# A nanobody against a bacterial VapC toxin

The target is a bacterial VapC family toxin from a type II toxin-antitoxin system.

Target sequence: MITAVADSHVLNWYLSGDKPLSDSARQHLETTLTNRDQIAVSTISIVELIYLTEKGRIGSKILTSLTTDLSEANGLFKEIPLDIQVARAFTRIVHADIPEMFDRVIAATALMLNVPLITADHKIRAANIPTIW

Starting nanobody, numbered sequentially along the chain: QVQLVESGGGLVQAGGSLRLSCAASGATDNLGYMTWFRQAPGKEREFVAAVFLKTGLITYLPSVKGRFTISRDNAKNTVYLQMSSLKPEDTAVYYCGGLVPDPDDPGGFDYYWGQGTQVTVSS

All structures and binding changes described here are a computational model's predictions, not experimental observations.

## CDR3 and the target's Arg88 and Asn128

The first design put tyrosine in place of the binder's Asp105, and the modelled interaction stayed about the same. Aspartate had formed a salt bridge with the target's Arg88, whereas tyrosine hydrogen-bonded to that arginine and lay against it. The two arrangements seemed comparable, and the starting nanobody remained the running best.

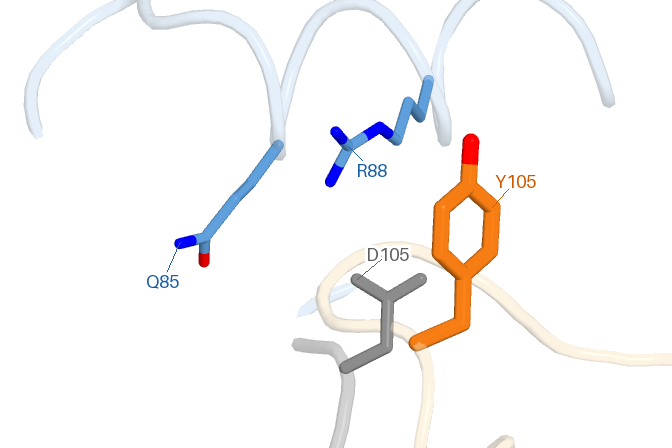
Tyrosine in place of Asp105 near the target's Gln85 and Arg88, with the old side chain gray, the new one orange and target residues blue. Only one of the repeated predictions is pictured each time, with dashes for its possible hydrogen bonds; only those that persist from model to model count as bonds in the text.

Glutamine in place of the binder's Tyr111 was favored by the calculation. Tyrosine had only grazed the target's Arg92 and Asn128, but glutamine hydrogen-bonded to the Asn128 backbone, and the binder's Glu44 gained contact with target Ala126. A flexible amide probably suited this polar spot better than a bulky ring. This design became the running best.

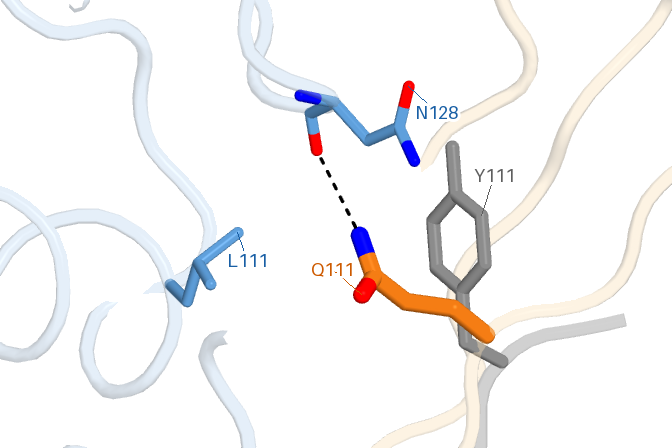
Glutamine in place of Tyr111, with the target's Leu111 and Asn128.

## The CDR2 and CDR3 contact patches

Glutamate in place of Phe52, together with valine in place of Phe109, was strongly disfavored by the calculation, which found no reliable bound arrangement. The binder's Phe52 had covered target Asn114, Val115, Pro116 and Pro130, while Phe109 had rested on target Ala89, Arg92 and Leu111. Either losing ring could have been costly, so the pair was dropped with the blame unassigned.

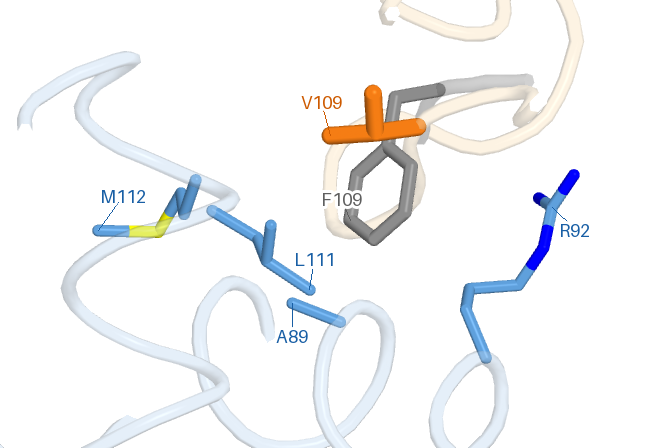
Valine in place of Phe109, overlaid on the earlier pose beside the target's Ala89, Arg92, Leu111 and Met112.

With proline in place of Phe52 and glutamate in place of Asp105, the modelled interaction became much weaker, again without a trustworthy pose. Glutamate kept the charge that had paired with target Arg88, though on a longer arm. Proline removed the aromatic surface and constrained the backbone, making it the likelier culprit.

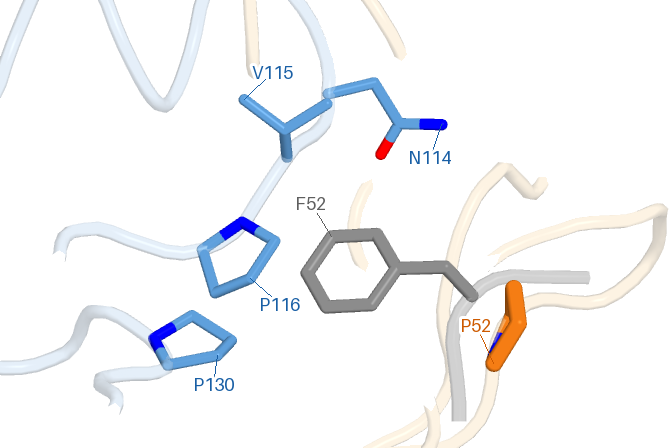
Proline in place of Phe52, overlaid on the earlier pose beside the target's Asn114, Val115, Pro116 and Pro130.

Arginine in place of Asp102, combined with alanine in place of Gly107, strengthened the modelled interaction. Position 102 had no stable target contact before or after. Glycine had skimmed the target's Gln85, Arg88 and Ala89, and alanine settled against them. The binder's Leu99 and Pro101 also reached target Asn114, while a few contacts elsewhere disappeared. The added methyl group plausibly improved the fit, but neither mutation was tested alone. Both entered the running best.

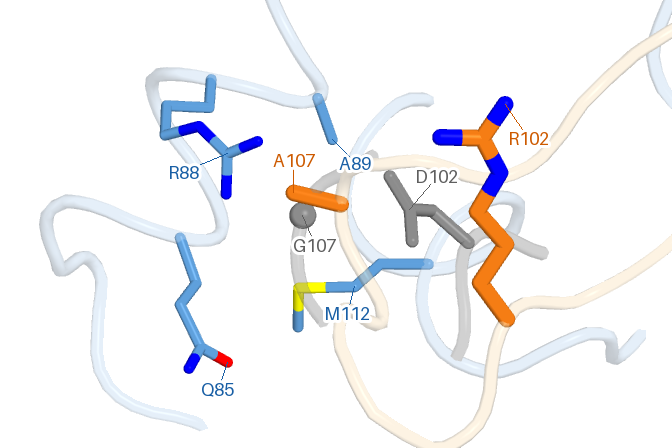
Alanine in place of Gly107 and arginine in place of Asp102, with the target's Gln85, Arg88, Ala89 and Met112.

Tyrosine in place of Leu57, with isoleucine in place of Asp105, was expected to hurt binding. Tyrosine kept leucine's contacts with target His28 and Pro116, added a hydrogen bond to His28 and reached Ile132. Isoleucine, however, gave up the salt bridge to target Arg88, and the binder's Ala107 slipped off Gln85 and Arg88. Those losses may have outweighed the gains, and neither mutation was kept.

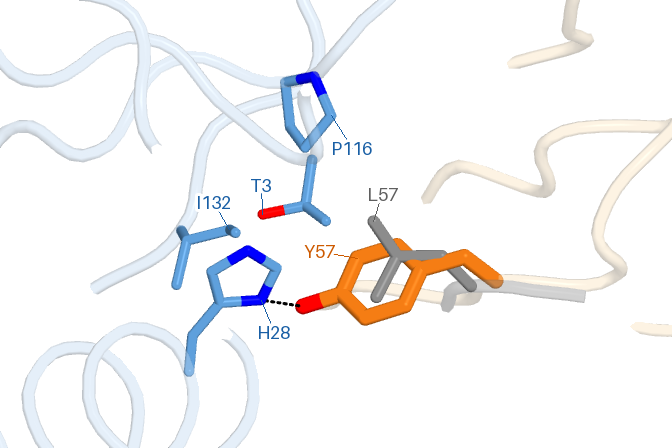
Tyrosine in place of Leu57, with the target's Thr3, His28, Pro116 and Ile132.

## Around the target's Pro130 and Asn114

The calculation heavily disfavored glycine in place of Tyr33 paired with phenylalanine in place of Leu57, and could not place the binder with confidence. Glycine removed the ring that had lain on target Pro130 and may have loosened CDR1. Phenylalanine's effect beside target His28 and Pro116 could not be separated from that.

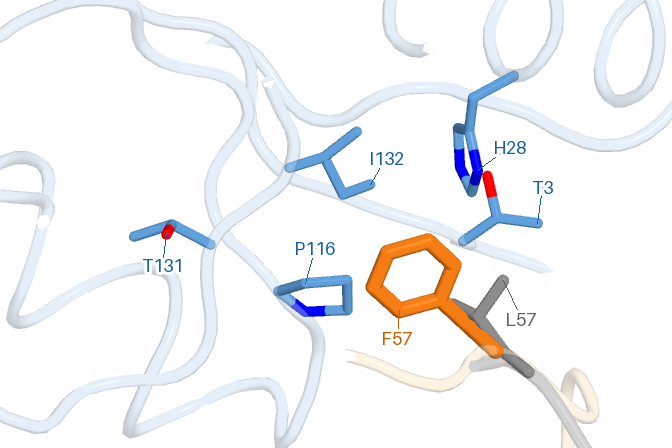
Phenylalanine in place of Leu57, with the target's Thr3, His28, Pro116, Thr131 and Ile132.

Valine in place of both Tyr33 and Thr35 was expected to hurt badly, and no dependable pose emerged. Both binder residues had touched target Pro130. A short, branched valine probably could not cover the proline as tyrosine had, and the second mutation also removed threonine's hydroxyl.

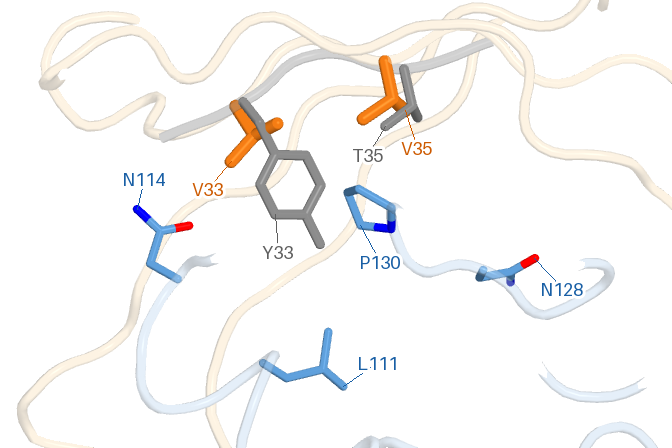
Valines in place of Tyr33 and Thr35, with the target's Leu111, Asn114, Asn128 and Pro130.

Aspartate in place of Pro101, alongside serine in place of Phe109, made the modelled interaction far weaker. Aspartate kept proline's contact with target Asn114 and added a hydrogen bond to it. Serine preserved the backbone hydrogen bond to target Arg92 but lost the ring's packing against Ala89, Arg92, Leu111 and Met112. New hydrogen bonds, here and elsewhere, apparently could not replace that buried surface.

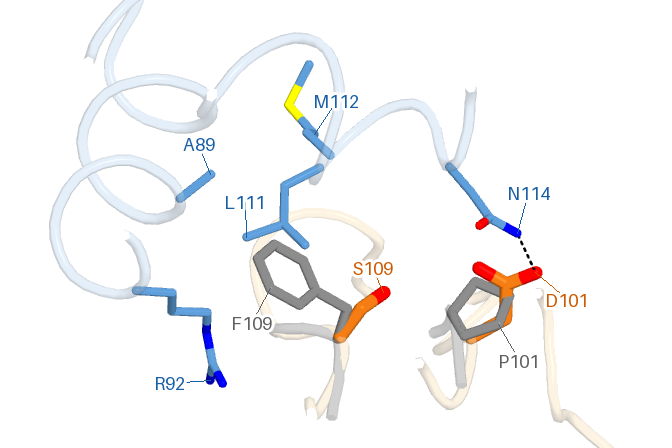
Serine in place of Phe109 and aspartate in place of Pro101, with the target's Ala89, Arg92, Leu111, Met112 and Asn114.

Asparagine in place of Phe52 was strongly disfavored by the calculation and left the binding pose uncertain. Here the position had changed alone, so the loss was attributable to it. The largely nonpolar patch formed by target Val115, Pro116 and Pro130 seemed to need more than a small polar amide.

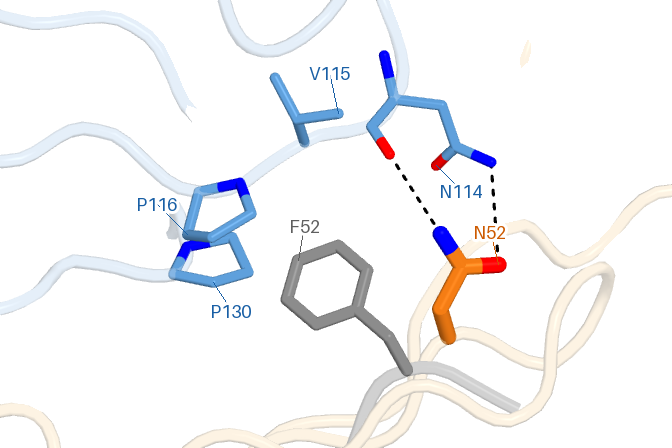
Asparagine in place of Phe52, with the target's Asn114, Val115, Pro116 and Pro130.

## The target's C-terminal stretch and the helix at Ala89

Phenylalanine in place of Tyr33, with aspartate in place of Thr59, left the modelled interaction essentially unchanged. Phenylalanine stayed on target Pro130 and added Asn128 and Ile129. Aspartate exchanged threonine's backbone hydrogen bond to target Thr131 for one to Trp133, plus a salt bridge with Arg125. Meanwhile the binder's Phe47 and Ala50 came off Pro130, perhaps cancelling those gains. The running best stood.

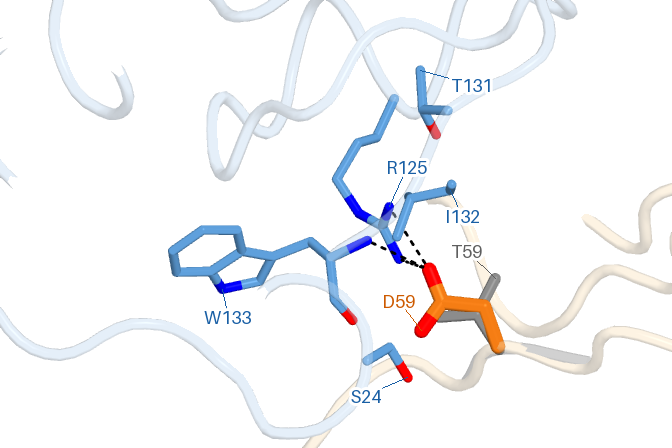
Aspartate in place of Thr59, with the old binder overlaid on the new pose beside the target's Ser24, Arg125, Thr131, Ile132 and Trp133.

On its own, glutamine in place of Ala107 was expected to hurt severely, yielding no convincing complex. Alanine had sat close against the target's Gln85, Arg88 and Ala89, and that helix face probably had no room for a long polar side chain.

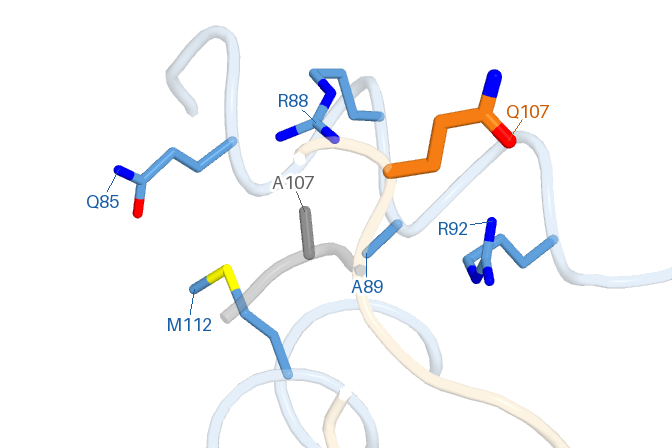
Glutamine in place of Ala107, overlaid on the earlier pose beside the target's Gln85, Arg88, Ala89, Arg92 and Met112.

## CDR2 and its neighbours

The calculation was about indifferent to phenylalanine in place of Tyr33 combined with isoleucine in place of Leu57. Phenylalanine held target Pro130 and gained Leu111, while isoleucine moved from target His28 and Pro116 to Thr3. The binder's Leu99 and Pro101 lost touch with target Asn114. Tyrosine's hydroxyl again looked dispensable, but neither mutation was carried forward.

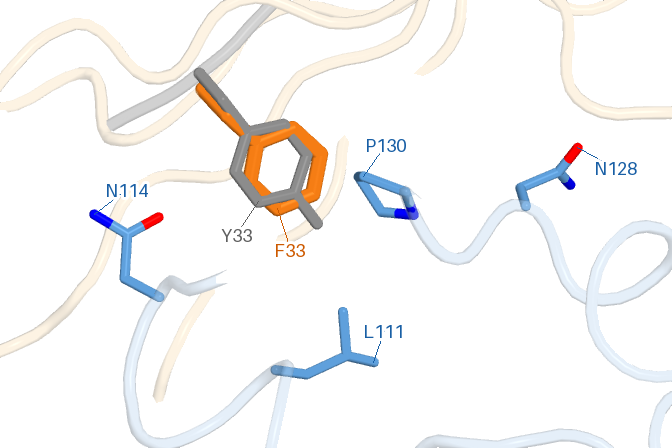
Phenylalanine in place of Tyr33, with the target's Leu111, Asn114, Asn128 and Pro130.

Methionine in place of Phe52 and valine in place of Leu57 greatly weakened the modelled interaction, and no pose was convincing. Methionine was hydrophobic but lacked a flat, rigid face for the target's Pro116 and Pro130, which fitted the earlier results at this position. The shorter valine may also have lost leucine's reach to target His28.

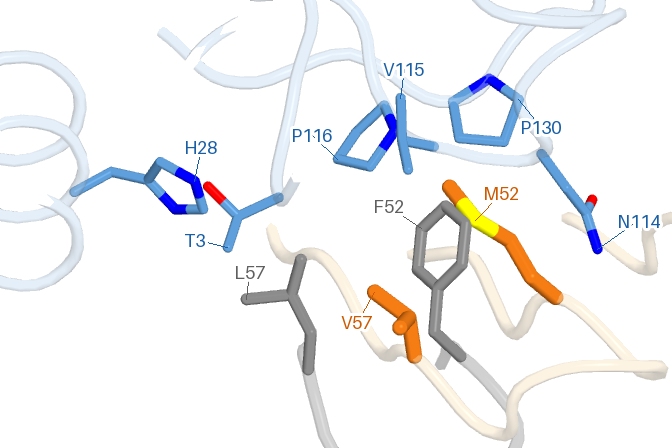
Methionine in place of Phe52 and valine in place of Leu57, with the target's Thr3, His28, Asn114, Val115, Pro116 and Pro130.

Histidine in place of Ala50, with glutamate in place of Asp105, was sharply disfavored by the calculation, which settled on no clear pose. The binder's small Ala50 had lain directly against target Pro130, so an imidazole ring probably crowded it. Glutamate's longer reach toward target Arg88 could also have contributed, since it was never tested alone.

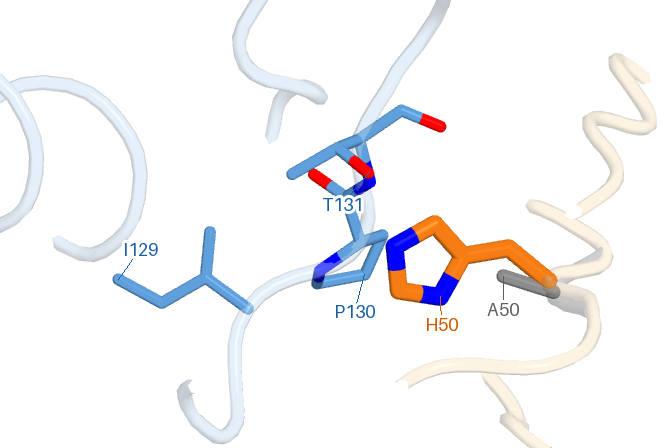
Histidine in place of Ala50, overlaid on the earlier pose beside the target's Ile129, Pro130 and Thr131.

## CDR3 and the surface around the target's Leu111

Aspartate in place of Thr59, now with tryptophan in place of Phe109, was expected to hurt a great deal. Aspartate again paired with target Arg125, and the binder's Phe47 and Ala50 again left Pro130. Tryptophan kept target Leu111 and the backbone bond to Arg92 but lost packing against Ala89, Arg92 and Met112. Because Asp59 had been tolerated in another pairing, an ill-fitting tryptophan seemed the more probable cause.

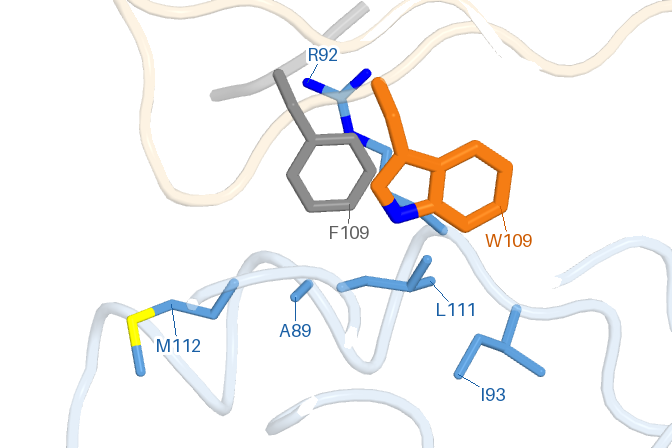
Tryptophan in place of Phe109, with the target's Ala89, Arg92, Ile93, Leu111 and Met112.

The modelled interaction became far weaker with lysine in place of Leu99 and methionine in place of Ala107, and the binder could not be positioned reliably. Lysine brought a charge to where leucine had met target Leu111 and Asn114. Methionine, like glutamine before it, was probably too long for the space at target Ala89. Either could have been responsible.

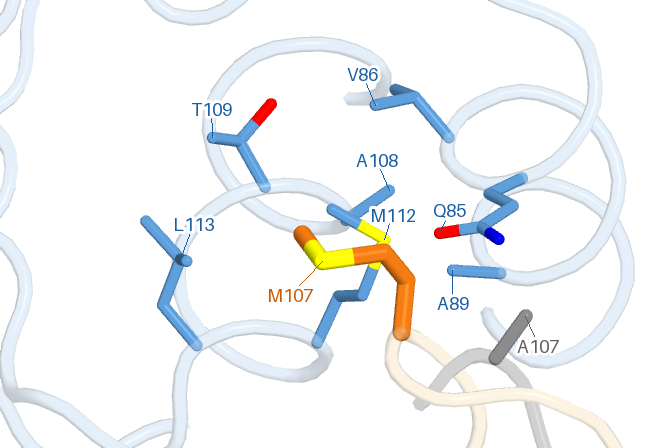
Methionine in place of Ala107, overlaid on the earlier pose beside the target's Gln85, Val86, Ala89, Ala108, Thr109, Met112 and Leu113.

Phenylalanine in place of Tyr33, joined by tyrosine in place of Pro101, was favored by the calculation. Phenylalanine kept target Pro130 and added Leu111. Where proline had only rested on target Asn114, tyrosine lay against both Leu111 and Asn114, hydrogen-bonding to Asn114 and to the Leu111 backbone. Earlier designs containing Phe33 had been neutral, which suggested, without proving, that Tyr101 supplied the gain. Both mutations were kept.

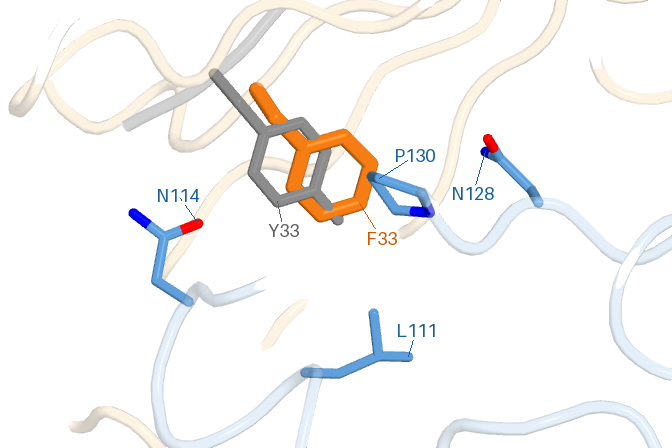
Phenylalanine in place of Tyr33, with the target's Leu111, Asn114, Asn128 and Pro130.

## What this target wants from a binder

That last design was the best overall, carrying Phe33, Tyr101, Arg102, Ala107 and Gln111. Its interface was modelled with confidence, and its predicted binding was far stronger than the starting nanobody's.

Final sequence: QVQLVESGGGLVQAGGSLRLSCAASGATDNLGFMTWFRQAPGKEREFVAAVFLKTGLITYLPSVKGRFTISRDNAKNTVYLQMSSLKPEDTAVYYCGGLVYRPDDPAGFDQYWGQGTQVTVSS

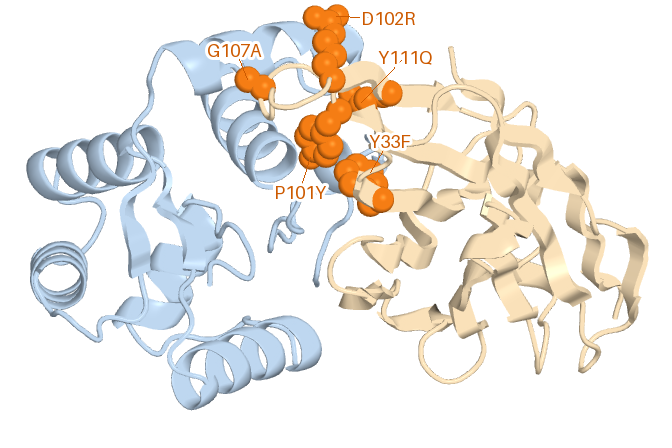
The final complex, with the target pale blue, the binder pale orange and the side chains that differ from the start as orange spheres.

The predictions favored aromatic cover for two target patches. Around Pro116 and Pro130, that meant the binder's Phe52 and a ring at position 33, supported by Phe47 and a small Ala50. Around Ala89, Arg92 and Leu111, it meant Phe109. Every design that replaced Phe52 or Phe109 was strongly disfavored, although only Phe52 was changed alone.

The calculation also favored a small alanine at binder position 107, against the target's helix, and hydrogen-bonding side chains nearby: Gln111 for target Asn128, and Tyr101 for target Leu111 and Asn114. Binder position 105 seemed to need a polar partner for target Arg88, either aspartate or tyrosine. Arg102 had no demonstrated benefit of its own and ended up near the like-charged target Arg92.

The predictions argued against long side chains at binder position 107, probably against bulk at 50 and small residues at 33, and against giving up close nonpolar packing for extra hydrogen bonds or salt bridges.